# Fitting a nanobody to ribonuclease P protein component 2

How do you cover a patch of protein that mixes greasy side chains with charged ones? That was the problem posed by a largely helical site on ribonuclease P protein component 2. Burying nonpolar surface is usually favorable, but stripping water from a charge is costly unless a partner takes its place.

Here is the target: MKALKPTMREKKRYLLVEGNDLRKNVEKAILDFIGVLGFSKIGLEWIKEDKNSAVISVNREMIDSVRASLCIWPKKMEVKMVSGTLKGLRTKVHKI

And here is the starting nanobody: QVQLQESGGGLVQAGGSLRLSCAASGSTSSIIAMGWYRQAPGKEREFVAAIFPNGNTKYRDSVKGRFTISRDNAKNTVYLQMNSLKPEDTAVYYCAAVTIEGGEAIKYWGQGTQVTVSS

Structure prediction before any mutation:
Amino acid sequence: MKALKPTMREKKRYLLVEGNDLRKNVEKAILDFIGVLGFSKIGLEWIKEDKNSAVISVNREMIDSVRASLCIWPKKMEVKMVSGTLKGLRTKVHKI
Amino acid sequence: QVQLQESGGGLVQAGGSLRLSCAASGSTSSIIAMGWYRQAPGKEREFVAAIFPNGNTKYRDSVKGRFTISRDNAKNTVYLQMNSLKPEDTAVYYCAAVTIEGGEAIKYWGQGTQVTVSS
Repeated sequence: MKALKPTMREKKRYLLVEGNDLRKNVEKAILDFIGVLGFSKIGLEWIKEDKNSAVISVNREMIDSVRASLCIWPKKMEVKMVSGTLKGLRTKVHKI
Repeated sequence: QVQLQESGGGLVQAGGSLRLSCAASGSTSSIIAMGWYRQAPGKEREFVAAIFPNGNTKYRDSVKGRFTISRDNAKNTVYLQMNSLKPEDTAVYYCAAVTIEGGEAIKYWGQGTQVTVSS
């Protein structure tokens, strides 16, 4: 039986993603990777959007699938940071 | 670590076909996606095709209907069947594999195989 750990309470992962046309490309990349039915399991939420960067949140259990889908997608996208909390992400990047 | 070995390149006349293979070795259990890219002299490396864990495929628009990517999981091998080849398909073709290692997505490359399509 696993002991209670702080990490068991982190249900989301927050990603700082850089690239062009992110709104379109992130969603297309994940959809093509997982398919329509799997997409609902991602829990994709857009936290902050700038011209060439964005902060998104996804369900913790889907983080590997999300990272792989962005990595192989034809349009360049780069995951610059990942954190279990928005505070942790902002501590690493002063402008989020 | 993952190592990728391409094979199947060569010289073919326009309208012909080639089948590329990419065998993966090493820590292959960590591979979650594989694909093909190509690079012609003086040009940037460009995406050709990918196959995803759910079996879905994605193609560059210019090769749709002519190229087919497939996977043999038992052999850790992906194939690129290239039909109706055109001179503009001439390039070095690179296999790519994506792994998740330590929470990071890592892309591995093969050494490339030359495809030359004569008119």

Every structure and binding change here was predicted by computation, and none was observed experimentally. Numbering runs sequentially along each chain, without an antibody scheme. All substitutions were in the binder, and each round was compared with the current lead. At first that was the starting design, which could not be placed reliably on the target.

## Round 1: A50I+I100Y+E104D

The binder bearing A50I+I100Y+E104D was predicted to engage the target about as tightly as the starting design did. Two side chains grew, in CDR2 and CDR3, and a CDR3 acid shortened. The placement remained uncertain, leaving us no contacts to interpret, and the start stayed as the current lead.

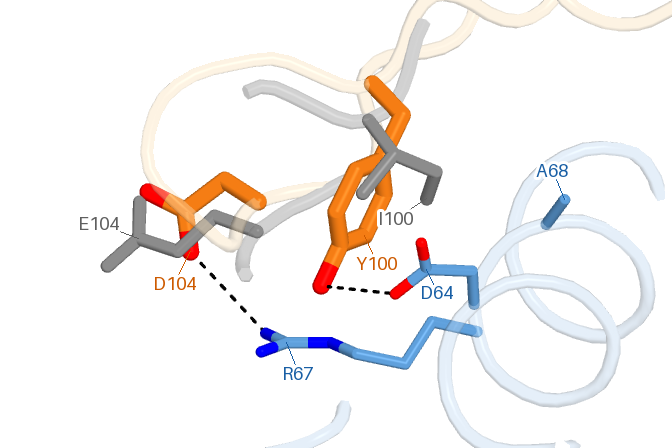
I100Y and E104D are shown with target Asp64, Arg67 and Ala68, with old side chains gray, new ones orange and target residues blue. Dashes in these pictures mark polar contacts in a single prediction; the text follows the consensus of the predictions, so the two can differ.

## Round 2: P53D+N54D

According to the structural model, P53D+N54D probably decreased binding. Adjacent acids in CDR2 might have been repelled by target Asp32, but without a trustworthy pose for either design, that was only a guess. Neither substitution was kept.

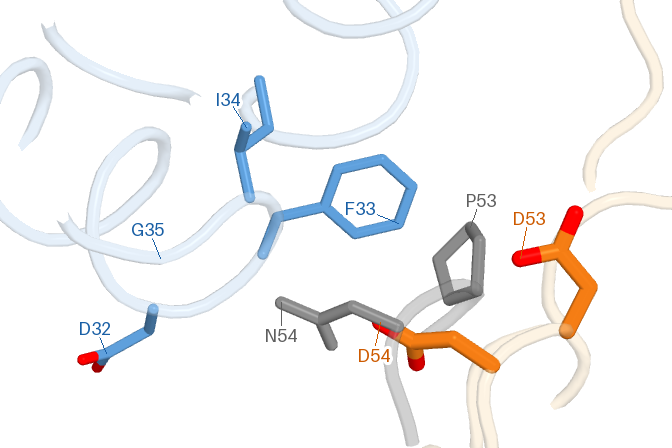
P53D and N54D are shown with target Asp32, Phe33, Ile34 and Gly35.

## Round 3: I32R+K58N+E104R

With I32R+K58N+E104R swapped in, the nanobody ended up a stronger predicted binder and became the current lead. Now we had a defined interface. In CDR1, binder Arg32 formed a salt bridge with target Asp64. In CDR2, Asn58 hydrogen-bonded to target Asp32, while Arg104 in CDR3 only grazed target Arg67.

The added positive charge may have suited the site's two acids, though no single substitution could claim the credit.

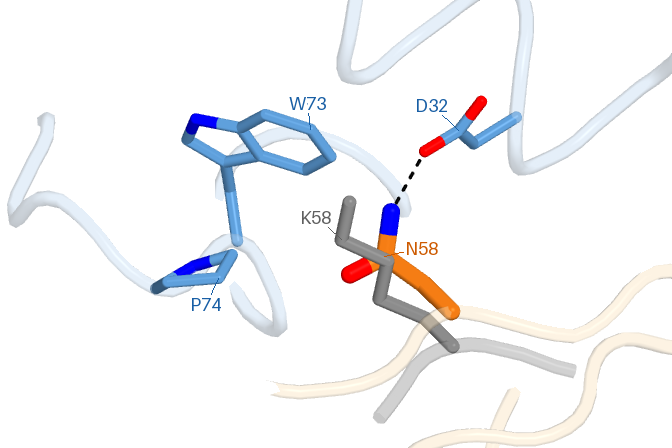
K58N is shown with target Asp32, Trp73 and Pro74.

## Round 4: N58R

The binder bearing N58R engaged the target more tightly in the model than the current lead did, and replaced it. Where asparagine had offered a hydrogen bond, arginine made a salt bridge to target Asp32 and also lay against target Trp73 and Pro74. A long, basic side chain could apparently do two jobs here, pairing with the acid while covering the nearby rings.

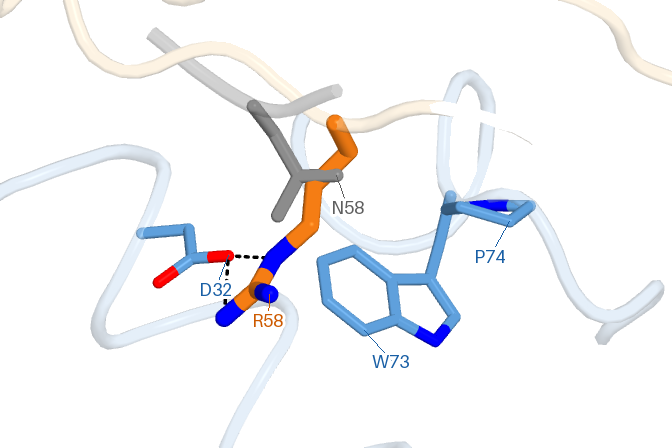
N58R is shown with target Asp32, Trp73 and Pro74.

## Round 5: R58K+K107L

In the model, R58K+K107L sharply decreased binding, so the pair was dropped. No dependable pose remained. Binder Lys107, in CDR3, had rested against target Cys71 and hydrogen-bonded to its backbone, a bond that a leucine side chain cannot make. Lysine at binder position 58 at least preserved the charge facing target Asp32. That made K107L the likelier culprit, although this round did not separate the two.

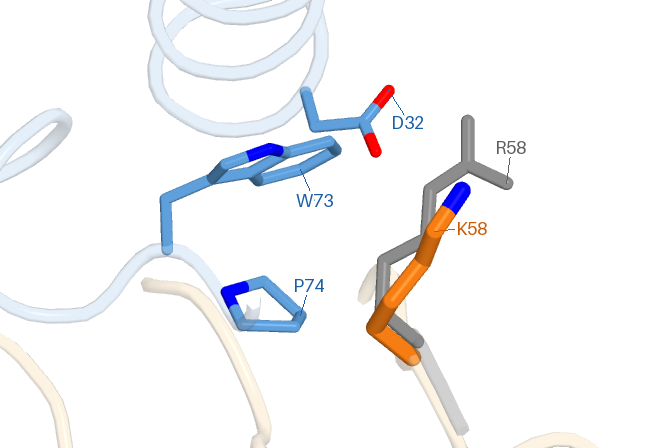
R58K is shown with target Asp32, Trp73 and Pro74.

## Round 6: G103N

Swapping in G103N gave a weaker predicted binder, and glycine stayed. This CDR3 residue hydrogen-bonded through its backbone to target Arg67 both before and after, so the contacts did not explain the loss. Perhaps the loop benefited from glycine's unusual conformational freedom.

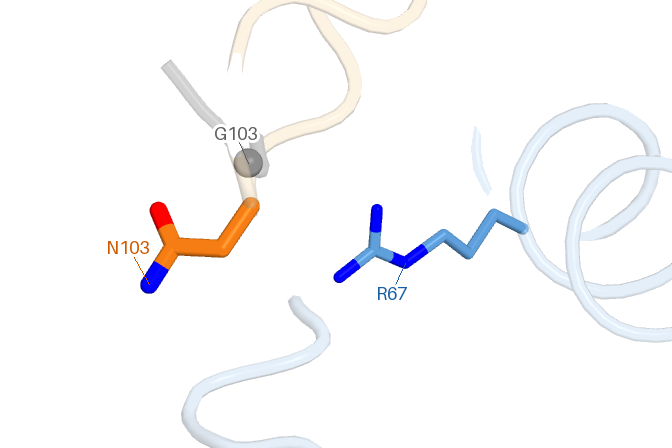
G103N is shown with target Arg67, with the old binder laid onto the new pose.

## Round 7: I100Y

The binder bearing I100Y was predicted to hold the target far less tightly than the current lead did. Binder Ile100 had nestled against target Asp64, Arg67 and Ala68 along one helix; with tyrosine, the model no longer settled on a pose. The larger, rigid ring probably did not fit there, and isoleucine was retained.

Recall that round 1 included this same substitution with little effect, but there was then no defined interface to lose.

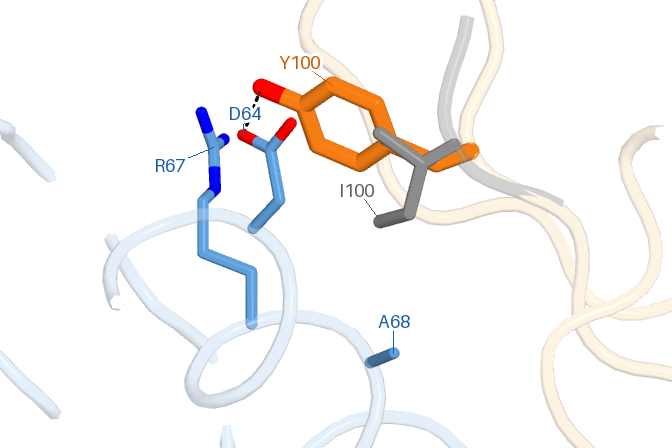
I100Y is shown with target Asp64, Arg67 and Ala68.

## Round 8: R58Y

According to the structural model, R58Y greatly decreased binding, and it was set aside. The binder's placement became uncertain. Tyrosine might in principle have covered target Trp73 and Pro74, but it could not replace arginine's salt bridge to target Asp32. That suggested a need for charge, flexibility or both.

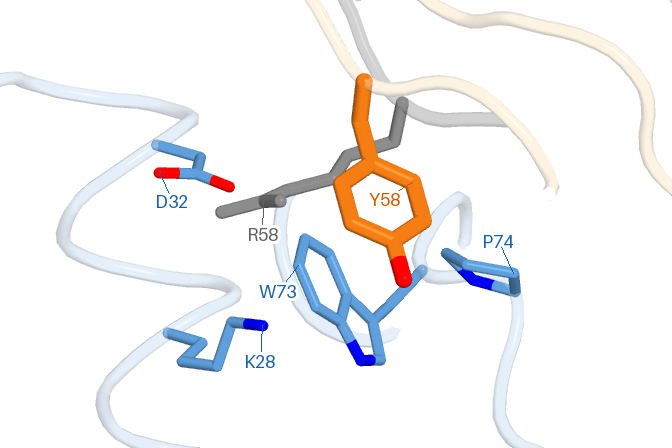
R58Y is shown with target Lys28, Asp32, Trp73 and Pro74.

## Round 9: V98I+G103E

With V98I+G103E, the nanobody ended up a much weaker binder by prediction, and the current lead stood. Binder Ile98 touched target Ala68, Cys71 and Ile72, just as valine had. Binder Glu103 kept the backbone bond to target Arg67 and added a salt bridge to target Lys92.

Elsewhere, binder Tyr37 gained contact with target Ile72, but binder Phe52 and Pro53 lost their packing against target Asp32 and Phe33, respectively. Extra bulk in CDR3 may have shifted the binder at CDR2's expense, and either substitution could have contributed. A new salt bridge was no guarantee of a better design.

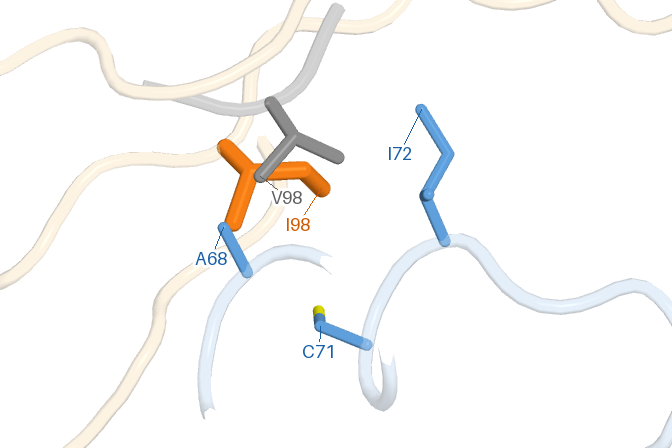
V98I is shown with target Ala68, Cys71 and Ile72.

## Round 10: R32N+P53D+N54G

The binder bearing R32N+P53D+N54G was computed to engage far less tightly than the current lead, and went no further. In that lead, binder Arg32 lay against target Ala68; the shorter asparagine merely brushed target Asp64 and Ala68. Binder Pro53 had touched target Phe33, and binder Asn54 had bonded to the backbone of target Asp32. Neither replacement held a lasting contact.

Although binder Arg58 gained packing against target Asp32, binder Phe52 lost it, and binder Ala33 parted from target Ile72. The damage seemed to be spread over two loops.

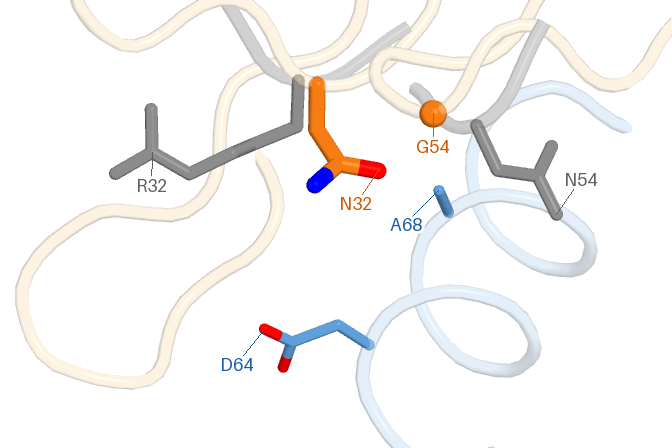
R32N and N54G are shown with target Asp64 and Ala68, with the old binder laid onto the new pose.

## Round 11: N56F

The model indicated that N56F decreased binding, so asparagine remained. Binder Asn56, in CDR2, had hardly reached target Asp32, whereas phenylalanine pressed against it. Why would more contact hurt? A nonpolar ring may have screened the carboxylate from water while offering no hydrogen bond in return.

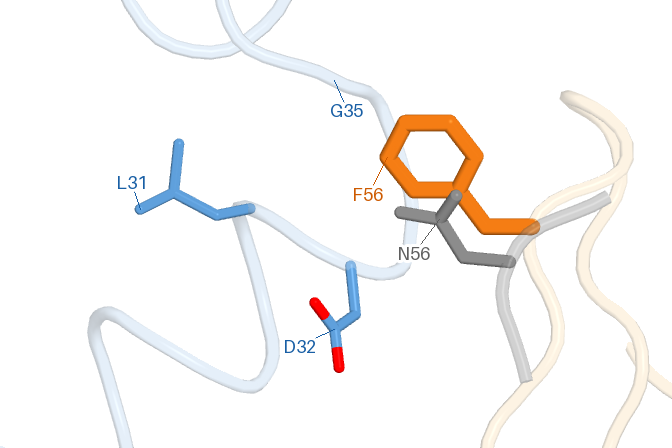
N56F is shown with target Leu31, Asp32 and Gly35.

## Round 12: G35S+N56P+K107D

Swapping in G35S+N56P+K107D left a far weaker predicted binder, and all three were discarded. There was no reliable pose to inspect. Binder Gly35 had only skimmed target Ile72, as binder Asn56 had target Asp32, but serine added bulk and proline constrained the backbone. K107D reversed a charge and removed the amine suited to bonding with the backbone of target Cys71. That echoed round 5, again without isolating the lysine.

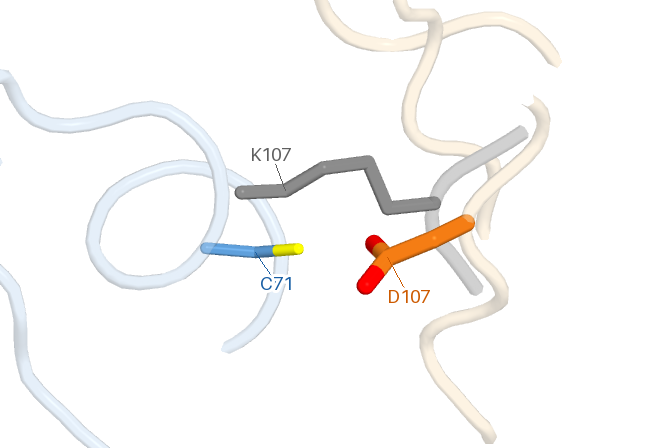
K107D is shown with target Cys71, with the variant laid onto the earlier design's pose.

## Round 13: N54G+R58W

The binder bearing N54G+R58W was expected to engage much less tightly than the current lead, which stayed in place. Binder Trp58 still covered target Trp73 and Pro74, and it touched and hydrogen-bonded to target Asp32, but the salt bridge was gone. Binder Gly54 also gave up asparagine's bond to the backbone of that same aspartate. Either loss could have mattered, and the first agreed with round 8.

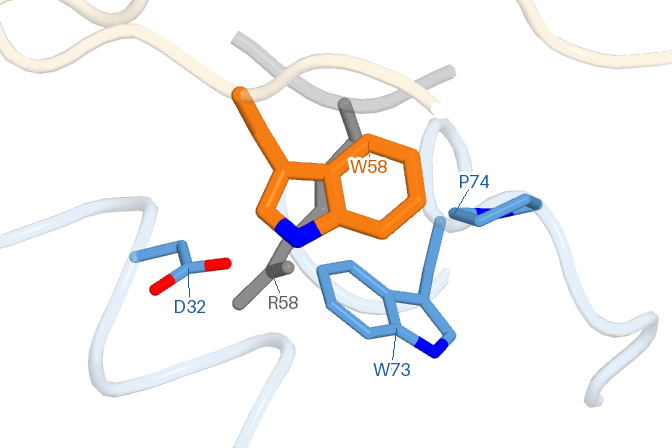
R58W is shown with target Asp32, Trp73 and Pro74.

## Round 14: G103Y

According to the structural model, G103Y decreased binding, and it was not carried forward. The backbone bond to target Arg67 survived, and binder Gly102 even added its own, so the contacts again offered no explanation. With asparagine and tyrosine each unfavorable alone, the simplest inference was that this bend preferred no side chain.

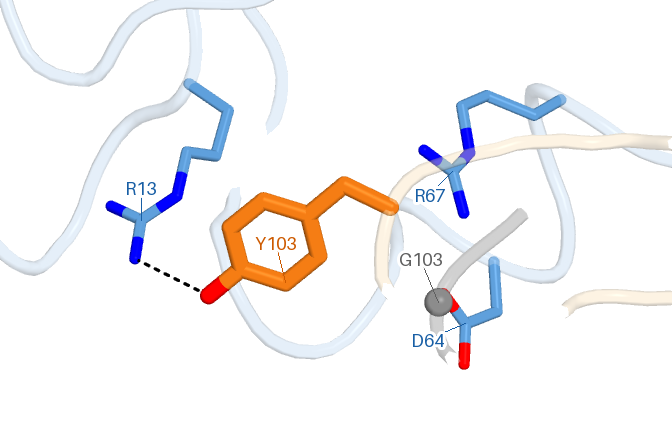
G103Y is shown with target Arg13, Asp64 and Arg67.

## Round 15: R32W+P53N

With R32W+P53N swapped in, the nanobody ended up a stronger binder in the model and became the current lead. Binder Arg32 had rested on target Ala68, whereas tryptophan spread across target Asp64, Ser65 and Ala68. Binder Asn53 lost proline's contact with target Phe33 and found no stable partner.

Around it, CDR2 rearranged its contacts. Binder Ala50 met target Phe33, binder Asn56 bonded to that residue's backbone, and binder Phe52 traded target Asp32 and Ile72 for Ala68. The broad indole, a loop freed from proline, or both may have produced the gain.

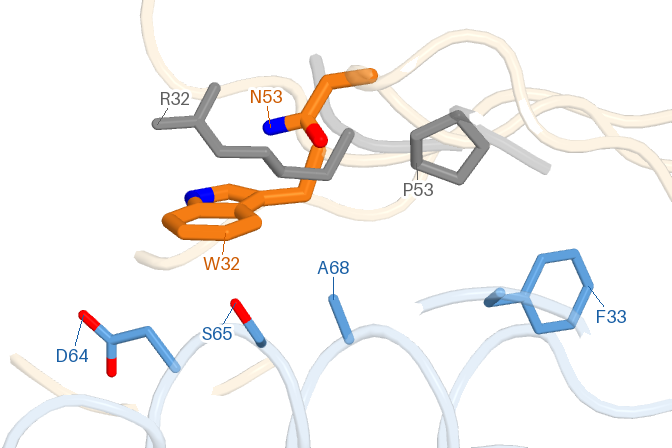
R32W and P53N are shown with target Phe33, Asp64, Ser65 and Ala68.

## Round 16: R58K

The binder bearing R58K was predicted to engage the target more tightly than the current lead did, and the substitution was kept. Lysine preserved the salt bridge to target Asp32 and the packing against target Phe33 and Trp73. It exchanged arginine's additional packing against target Asp32 for contact with Pro74, while binder Phe52 gained target Ser69.

The slimmer cation may have fitted the rearranged interface better. This also strengthened the suspicion against K107L in round 5, although the surrounding sequence had changed.

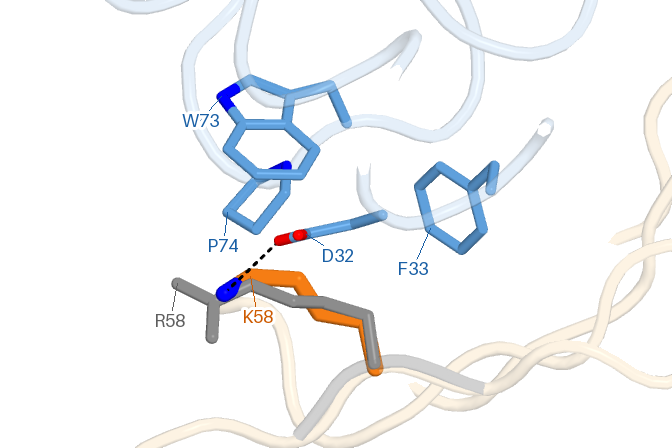
R58K is shown with target Asp32, Phe33, Trp73 and Pro74.

## What this target wants from a binder

The best design overall came from round 16: QVQLQESGGGLVQAGGSLRLSCAASGSTSSIWAMGWYRQAPGKEREFVAAIFNNGNTKYRDSVKGRFTISRDNAKNTVYLQMNSLKPEDTAVYYCAAVTIEGGRAIKYWGQGTQVTVSS

It differed from the start by I32W+P53N+E104R, with position 58 back at lysine. Its predicted binding was far better, and its interface was modelled with confidence.

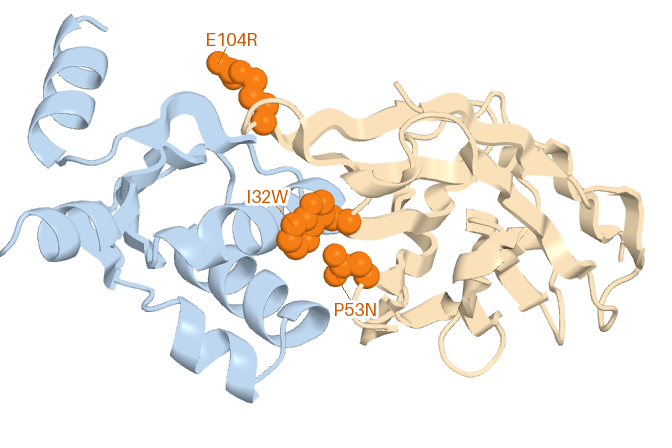
The whole final complex is shown with the target pale blue, the binder pale orange and the side chains that differ from the start as orange spheres.

So what did the predictions favor? First, fitted nonpolar packing along the target helix from Asp64 to Ile72. The binder supplied broad aromatics at Trp32 and Phe52 and compact aliphatics at Ala33, Val98, Ile100 and Ala105. Second, a long, positive side chain at binder position 58, pairing with target Asp32 while covering the neighboring rings.

Third, they favored hydrogen bonds to the target's backbone: binder Asn54 and Asn56 to target Phe33, binder Lys107 to target Cys71, and framework Tyr37 to target Ile72. Framework Phe47 added packing against target Pro74, and glycine was preferred at binder position 103, beside target Arg67.

In the binder, the predictions argued against aromatics at 56 and 58, tyrosine at 100 and side chains at 103. Less certainly, because those substitutions came in combinations, they disfavored an acid at 53 and the loss of Asn54 or Lys107. Added contact alone was not enough: the favored designs matched the site in both shape and polarity.